# Side-chain substitutions in a nanobody against a bacterial ABM domain

A binder to a helical surface that mixes greasy and polar groups must cover the hydrophobic side chains closely while leaving the nearby amides and charges with partners or access to water. The ABM domain-containing protein of an Alphaproteobacteria bacterium posed this problem for a 119-residue nanobody (VHH). All structures and binding effects described here were predicted by computation, and none was measured.

Target sequence: MYQVTITNTFPSDSDCDMFIMVLQQQWPNFINRLPEARMDIFRSEKDQNVMQASWTFQSKEQAAEMQAIADHIILPYRKKLMPKVVRFEGEFVATVSESEN

Starting nanobody: EVQLQESGGGLVQAGGSLRLSCAASGRTDDIILMGWFRQAPGKEREFVAEIFLEGGLTYYADSVKGRFTISRDNAKNTVYLQMNSLKPEDTAVYYCAAYDVFRGGYSYWGQGTQVTVSS

Backbone model:
């Protein structure tokens, strides 16, 4: 299991609104190419021009496949909206949950 | 403002081959992907194959994988669907479609070309 988290800071709240809409419009057409991958979209509580796309993949190779698709369907919008981007990538280490009786 | 023109359909015996062509014209700058869909009588239009116009990444429906090949001629703004080992179940109207990145979907469609596979 592999995670990619992309935090985008946009010049305006409206640009952030548009990008969130674009993700929801574009990715349903392609996400079936990424078996068992999941993207969750979060918006910053304090800063309405900040959002985060949080991806969970089966592998690092699947994350690379996601990026190849995104270079076609998302990158053109990034060039128009010009967010500042912070990226995290990592392999799964552990889940912490309460003990079962 | 993108126009798509299909050609190459026809009647063929089972086990035979056909090659479909789709020429794109007009304002193609925002087209990132072209594909083929088909519709048999009484059924919904279904995805067949697609190709990204840069990099050439392809995807196929399971029902045609290994038998059909999508390809592109960048010089002619044309995509092809090579259909081998044809079955009666492949009988349909085949549509070319183009995906406009800023409209977020397959926004342009050809008129369709009939493919009929006889037993």
């Amino acid at each position: 299991m592999y995670q990619v988290t992309i935090t985008n800071t946009f010049p305006s709240d409206s640009d952030c609104d548009m990008f969130i809409m674009v993700l929801q419009q574009q990715w349903p057409n392609f996400i079936n190419r990424l078996p068992e991958a999941r993207m969750d979209i979060f918006r910053s509580e304090k800063d309405q021009n900040v959002m985060q796309a949080s991806w969970t993949f089966q592998s690092k190779e699947q994350a690379a496949e996601m990026q190849a698709i995104a270079d076609h369907i998302i990158l053109p919008y990034r060039k128009k909206l010009m967010p500042k981007v912070v990226r995290f990538e990592g392999e799964f280490v552990a889940t912490v949950s309460e003990s079962e009786n | 403002e993108v126009q798509l023109q299909e050609s190459g359909g026809g009647l063929v015996q089972a086990g035979g081959s056909l090659r479909l062509s789709c020429a794109a014209s007009g304002r193609t700058d925002d087209i990132i992907l072209m594909g083929w869909f088909r519709q048999a009588p009484g059924k919904e239009r279904e995805f067949v194959a697609e190709i990204f116009l840069e990099g050439g990444l392809t995807y196929y429906a399971d029902s045609v994988k290994g038998r059909f090949t999508i390809s592109r001629d960048n010089a002619k703004n044309t995509v092809y669907l090579q259909m081998n080992s044809l079955k009666p179940e492949d009988t349909a109207v085949y549509y070319c479609a183009a995906y406009d990145v800023f409209r977020g979907g397959y926004s342009y469609w050809g008129q369709g070309t009939q493919v009929t596979v006889s037993s």

The target's helices offered hydrophobic and ring surfaces at F30, I69, H72, I73, P76 and Y77, amides at Q25, Q26 and N29, and charges at R33, E65 and K80. Residues were numbered sequentially along each chain, without an antibody numbering scheme. Every substitution was in the nanobody, and each step was made on and compared with the reference, the best design up to that point.

## 1. L33W

L33, in CDR1, rested against the target's F30 and was replaced by tryptophan. Predicted binding was much weaker, and the starting design remained the reference. No reliable complex emerged, possibly because the indole ring was too large for the space beside F30.

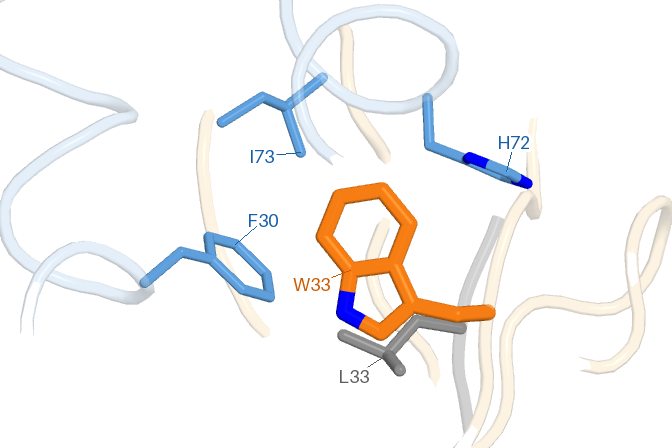
L33W near target F30, H72 and I73, with the old side chain in gray, the new one in orange and target residues in blue. Dashes in these pictures mark polar contacts in a single prediction; the text goes by what most predictions agree on, which may be fewer bonds.

## 2. E54S

E54, in CDR2, made a backbone hydrogen bond with target H72. With serine in its place, predicted binding was essentially unchanged, and the substitution was not retained. The bond persisted, which suggested that it did not depend on the carboxylate.

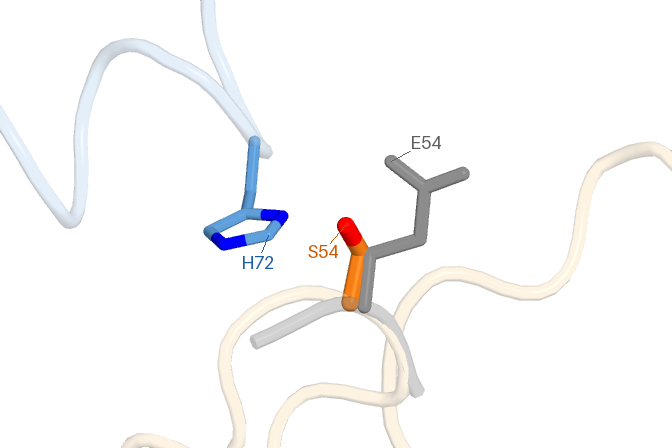
E54S beside target H72.

## 3. V101F

V101, in CDR3, lay against target I73 and P76 and formed backbone hydrogen bonds with target Q26 and Y77. Phenylalanine here sharply reduced predicted binding and was discarded. The variant could not be placed on the target with confidence. A bulky ring may have pushed the loop away, disturbing packing and hydrogen bonds together.

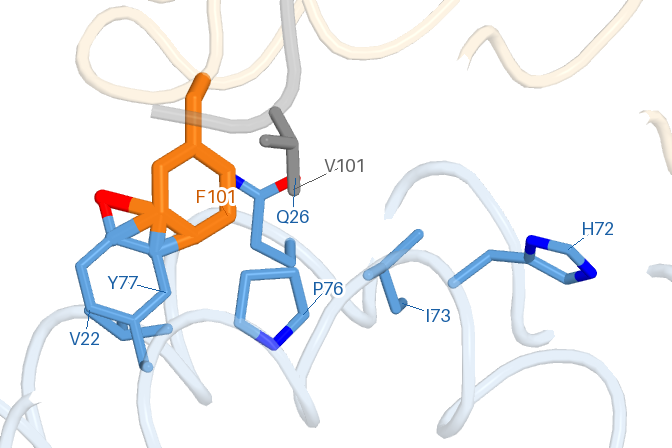
V101F among target Q26, I73, P76 and Y77.

## 4. F52Q/Y59D/V101L

In CDR2, F52 covered target F30 and H72, and Y59 leaned on target R33. They became glutamine and aspartate, while V101, against target I73 and P76, became leucine. Predicted binding was far weaker, so the reference stood. No dependable binding geometry was found. The loss of aromatic surface and crowding at position 101 were both plausible causes, but could not be separated.

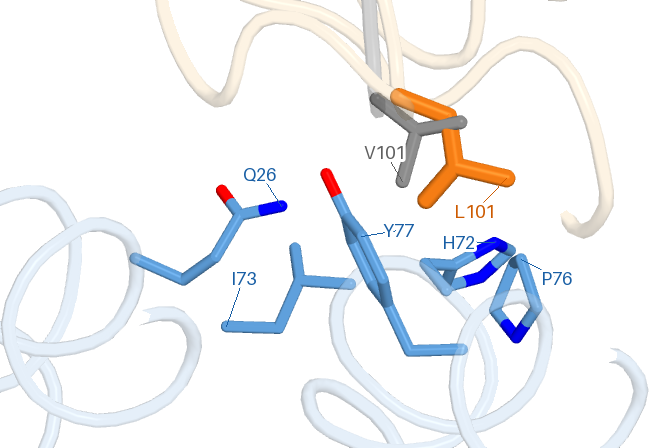
V101L laid onto the reference pose, near target Q26, I73, P76 and Y77.

## 5. I32V

I32, in CDR1, contacted target H72 and I73, and valine shortened it by one carbon. Predicted binding improved, and this variant became the reference. V32 kept H72 but no longer reached I73. Elsewhere, framework F47 now met target R33, F52 reached target I69, and Y59 reached target E65. The smaller side chain may have let the nanobody settle more closely against the helices.

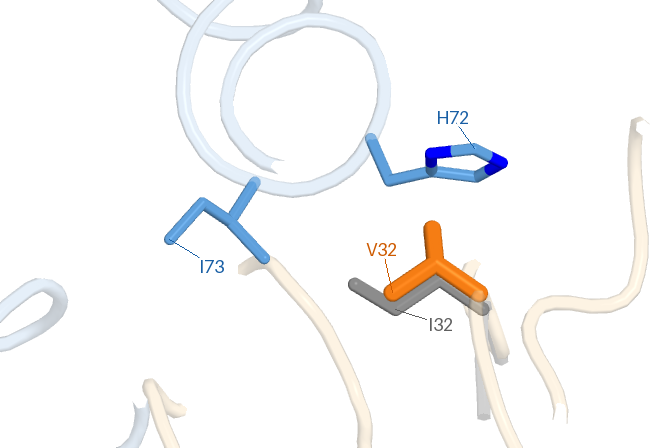
I32V beside target H72 and I73.

## 6. S107A

S107, in CDR3, had no persistent contact with the target and was changed to alanine. There was no appreciable change in predicted binding, and serine was kept. Alanine also stayed clear of the target, consistent with a position outside the interface.

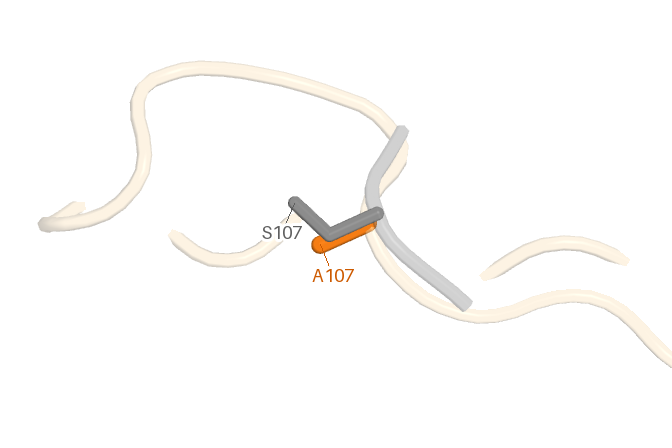
S107A, with no target residue close enough to be drawn.

## 7. L57I/Y59F/F102H

L57, in CDR2, grazed target A68 and I69, while Y59 lay against target R33, E65 and I69 and hydrogen-bonded to E65. F102, in CDR3, covered target P76, Y77 and K80. Changing them to isoleucine, phenylalanine and histidine greatly reduced predicted binding, and the set was dropped. The modelled complex became unreliable. A smaller, more polar histidine may have covered the proline and tyrosine rings poorly, although the other substitutions, including removal of the Y59 hydroxyl, could have contributed.

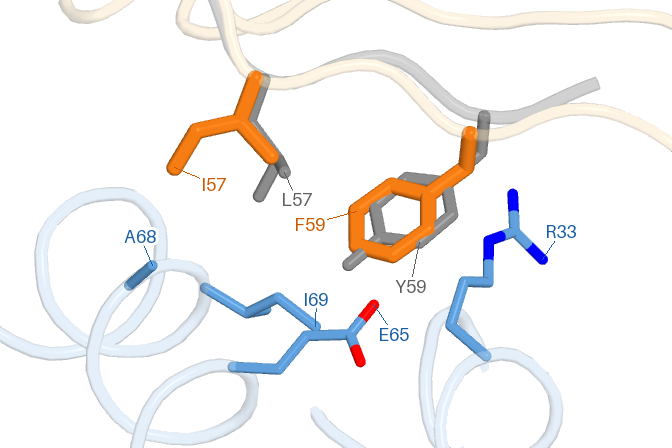
Y59F and L57I near target R33, E65, A68 and I69.

## 8. V101Y/G105S

Tyrosine replaced V101, which sat against target I73 and P76, and serine replaced CDR3 G105, which only brushed target N29. The pair gave much weaker predicted binding and was rejected. No credible pose was obtained. As phenylalanine alone at 101 had done the same, the aromatic ring was the likelier cause, and the effect of serine remained unknown.

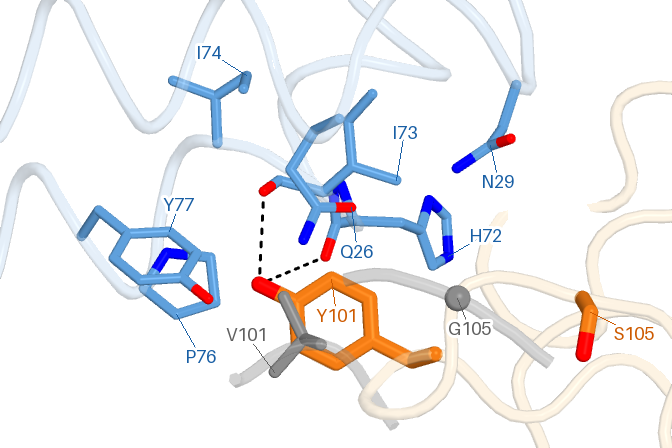
V101Y and G105S near target Q26, N29, I73, P76 and Y77.

## 9. Y59W

Y59, which contacted target R33 and I69 and hydrogen-bonded to target E65, was enlarged to tryptophan. Predicted binding stayed about the same, and tyrosine remained in the reference. W59 still lay against R33 and I69 but lost E65, while F52 gained contact with target I73. Either the bond to E65 contributed little, or the altered packing made up for it.

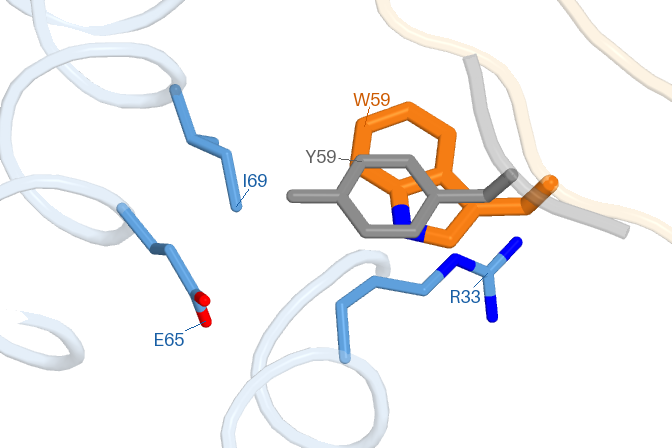
Y59W near target R33, E65 and I69.

## 10. L33Y/G104L/G105K

L33, against target F30, became tyrosine. In CDR3, G104, which made a backbone hydrogen bond with target N29, became leucine, and G105, at the fringe of the same residue, became lysine. Predicted binding fell steeply, and nothing was carried forward. The complex was too uncertain for contacts to be assigned. Tyrosine may have crowded F30, as proposed for tryptophan, but replacing both glycines could also have distorted the loop.

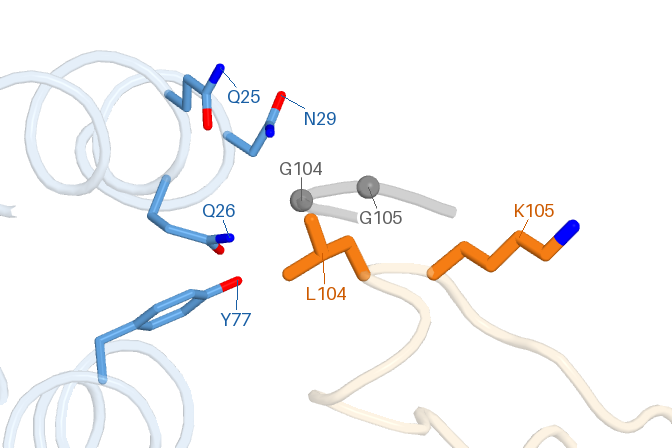
G104L and G105K near target Q25, Q26, N29 and Y77.

## 11. E54S/R103K

E54, with its backbone hydrogen bond to target H72, was again changed to serine, together with lysine for CDR3 R103, by then only in marginal contact with target Q25. Predicted binding was stronger, and both substitutions entered the reference. S54 kept the bond and now also packed against H72, whereas K103 remained peripheral. A closer fit at H72 may have helped. However, E54S alone had been neutral in the starting design, so the gain could not be assigned to either substitution.

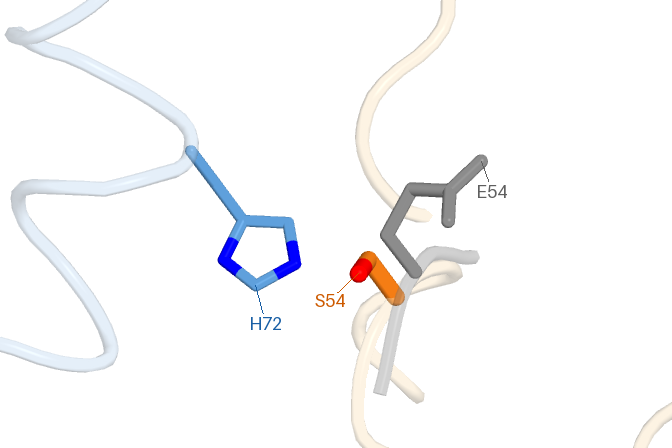
E54S next to target H72.

## 12. F52T/V101H

F52, spanning target F30, I69 and H72, became threonine, and V101, against target I73 and P76, became histidine. A large reduction in predicted binding followed, leaving the reference as it was. The variant had no well-defined placement. Threonine was probably too short to span the hydrophobic patch, and histidine again put a ring at 101, so either might have been responsible.

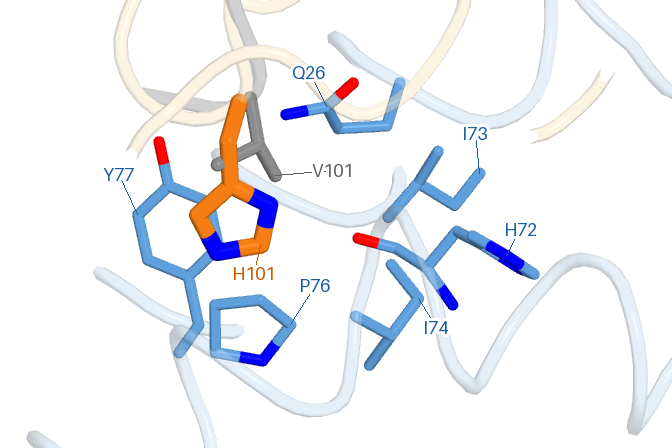
V101H laid onto the reference pose, near target Q26, I73, P76 and Y77.

## 13. D100E/G104A/G105R

In CDR3, D100 and G105 had no lasting target contact at this stage, while G104 retained its backbone hydrogen bond with target N29. They became glutamate, arginine and alanine, respectively. Predicted binding was improved, and the variant took over as the reference. A104 preserved the bond and added packing against target Q25 and Q26, whereas E100 and R105 made no stable contact. The new methyl group may have filled a small gap, though effects of the other substitutions on loop shape or charge were not excluded.

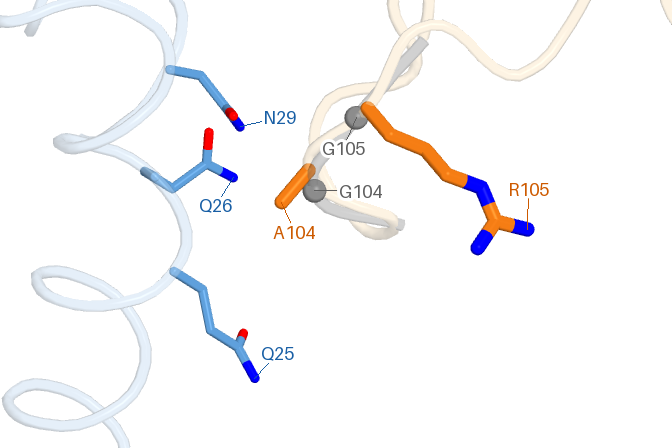
G104A and G105R near target Q25, Q26 and N29.

## 14. A104L

A104, nestled against target Q25 and Q26 and hydrogen-bonded through the backbone to target N29, was extended to leucine. This made predicted binding much weaker, and alanine was kept. L104 retained those interactions and even reached target Y77, so the contacts did not explain the loss. The larger group may have strained the loop or shielded the glutamine amides from water.

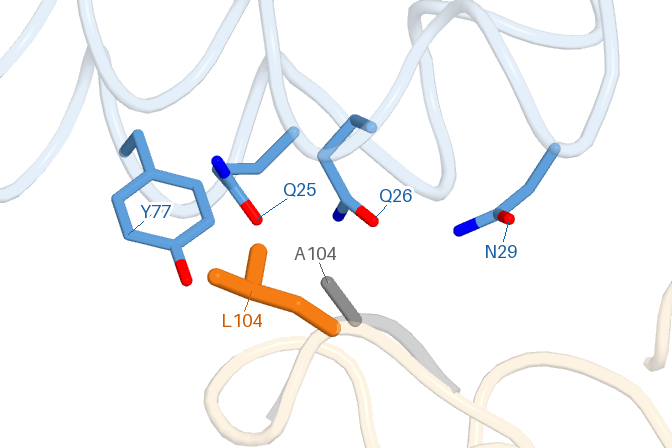
A104L among target Q25, Q26, N29 and Y77.

## 15. L53I/Y59K

Isoleucine replaced CDR2 L53, which lightly touched target H72, and lysine replaced Y59, the partner of target R33, E65 and I69. Predicted binding was reduced, and the pair was not adopted. I53 made no regular contact. K59 stayed against R33 and hydrogen-bonded to target N32, but lost E65 and I69. Although L57 gained target A68, F47 lost R33, and V32 and S54 no longer packed against H72. A flexible cation beside an arginine probably supported the interface less well than a ring, but L53I may have shared in the effect.

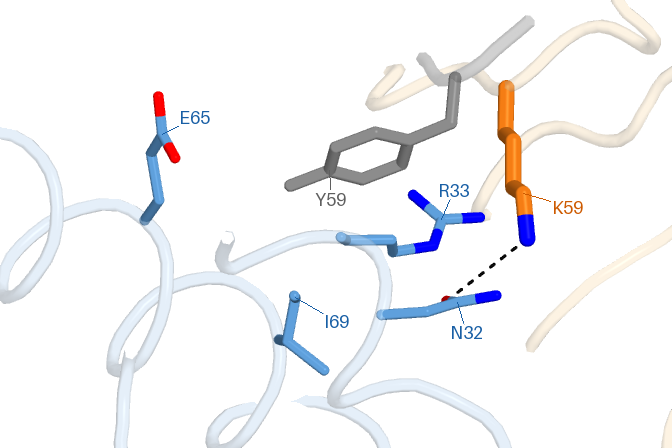
Y59K near target N32, R33, E65 and I69.

## 16. Y99I/V101I

Y99, in CDR3, hydrogen-bonded to target Q26 and N29 and lay against target F30, while V101 contacted target I73 and P76. With isoleucine at both positions, predicted binding was far weaker, and the variant was set aside. No convincing complex resulted. Isoleucine lacked the hydroxyl and ring that suited tyrosine to this mixed surface, and it also added bulk at 101. Neither effect was isolated.

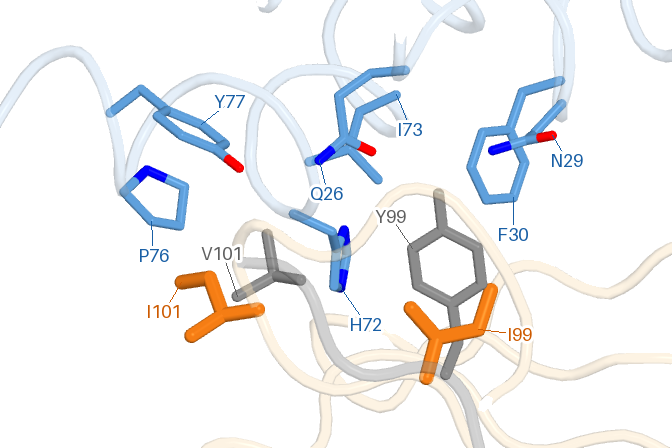
V101I and Y99I laid onto the reference pose, near target Q26, N29, F30, I73, P76 and Y77.

## 17. F52N/S54W/L57E

F52 covered target F30, I69 and H72, S54 packed against and hydrogen-bonded to H72, and L57 skimmed target E65, A68 and I69. Their replacement by asparagine, tryptophan and glutamate strongly reduced predicted binding, and the reference was retained. The binding mode could not be resolved. Lost hydrophobic cover at 52, bulk beside H72 and a negative charge near E65 were all possible reasons.

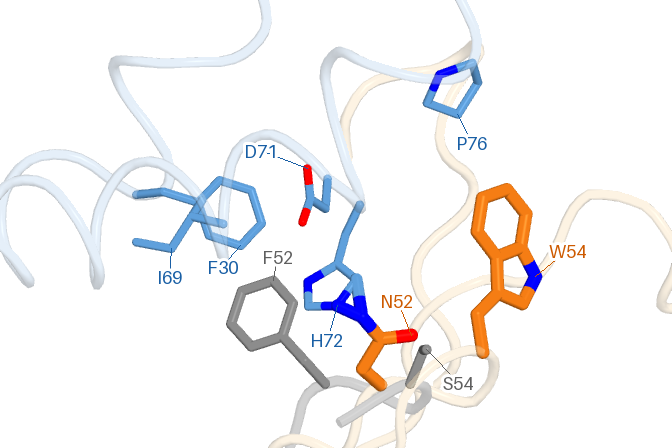
F52N and S54W near target F30, I69, D71, H72 and P76.

## 18. L33G

L33 still rested on target F30, and glycine removed its side chain. Predicted binding was weaker, though less severely than with tryptophan, and leucine was kept. G33 made no sustained contact, and S54 lost its packing against target H72. New contacts of E50 with F30 and of L57 with target A68 and I69 apparently did not compensate. Together with step 1, this suggested a space that needed filling but could not take a large ring.

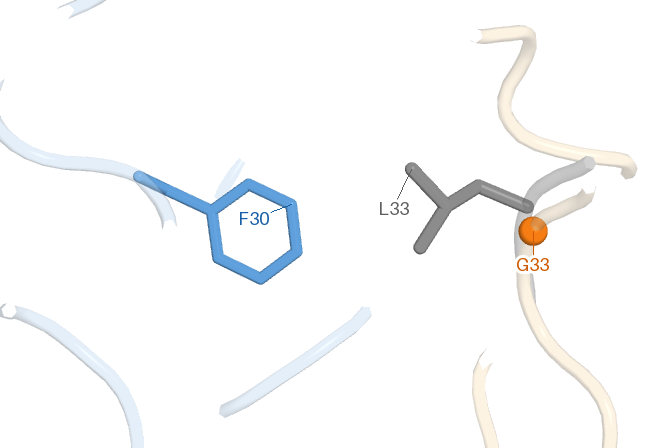
L33G beside target F30.

## The resulting design

The best design overall was the reference from step 13, carrying I32V/E54S/D100E/R103K/G104A/G105R. Its predicted binding was much stronger than that of the starting nanobody, and its interface was modelled with confidence.

Final nanobody: EVQLQESGGGLVQAGGSLRLSCAASGRTDDIVLMGWFRQAPGKEREFVAEIFLSGGLTYYADSVKGRFTISRDNAKNTVYLQMNSLKPEDTAVYYCAAYEVFKARYSYWGQGTQVTVSS

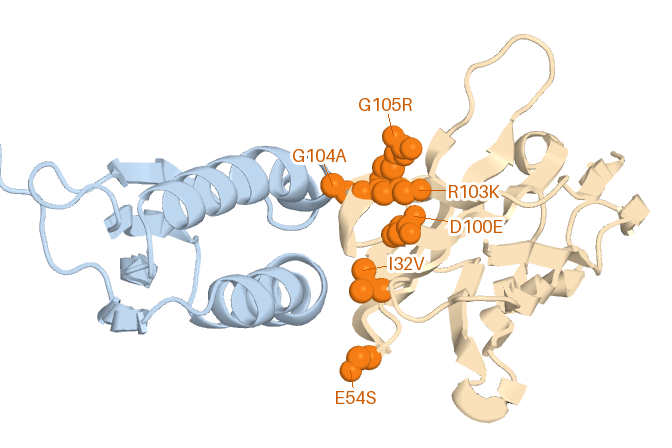
The whole final complex, with the target in pale blue, the nanobody in pale orange and side chains that differ from the start as orange spheres.

## What the predictions favored at this site

The predictions favored closely fitting side chains over the target's F30, I69, H72 and I73. On the nanobody, this meant a medium aliphatic residue at 33, valine over isoleucine at 32, and phenylalanine at 52, with serine at 54 fitting against H72. Target R33 was met by a salt bridge from E50 and by the rings of F47 and Y59, and tryptophan served about as well at 59.

In CDR3, the favored arrangement placed Y99 on the target's Q26, N29 and F30, a compact V101 on its I73 and P76, F102 on its P76, Y77 and K80, and a small A104 against its Q25 and Q26. Backbone hydrogen bonds at 101 and 104 accompanied this packing. The preferences for F52, S54, Y99 and F102, and for alanine over glycine at 104, rested on contacts and combined substitutions and were therefore less certain.

The predictions argued most clearly against tryptophan or glycine at 33, phenylalanine at 101 and leucine at 104. Every variant with a larger residue at 101 or a small polar one at 52 also fared poorly, though usually alongside other substitutions. Overall, they favored keeping the aromatic contacts and adjusting the neighbouring side chains by about a methyl group, without adding large groups at the close-fitting positions.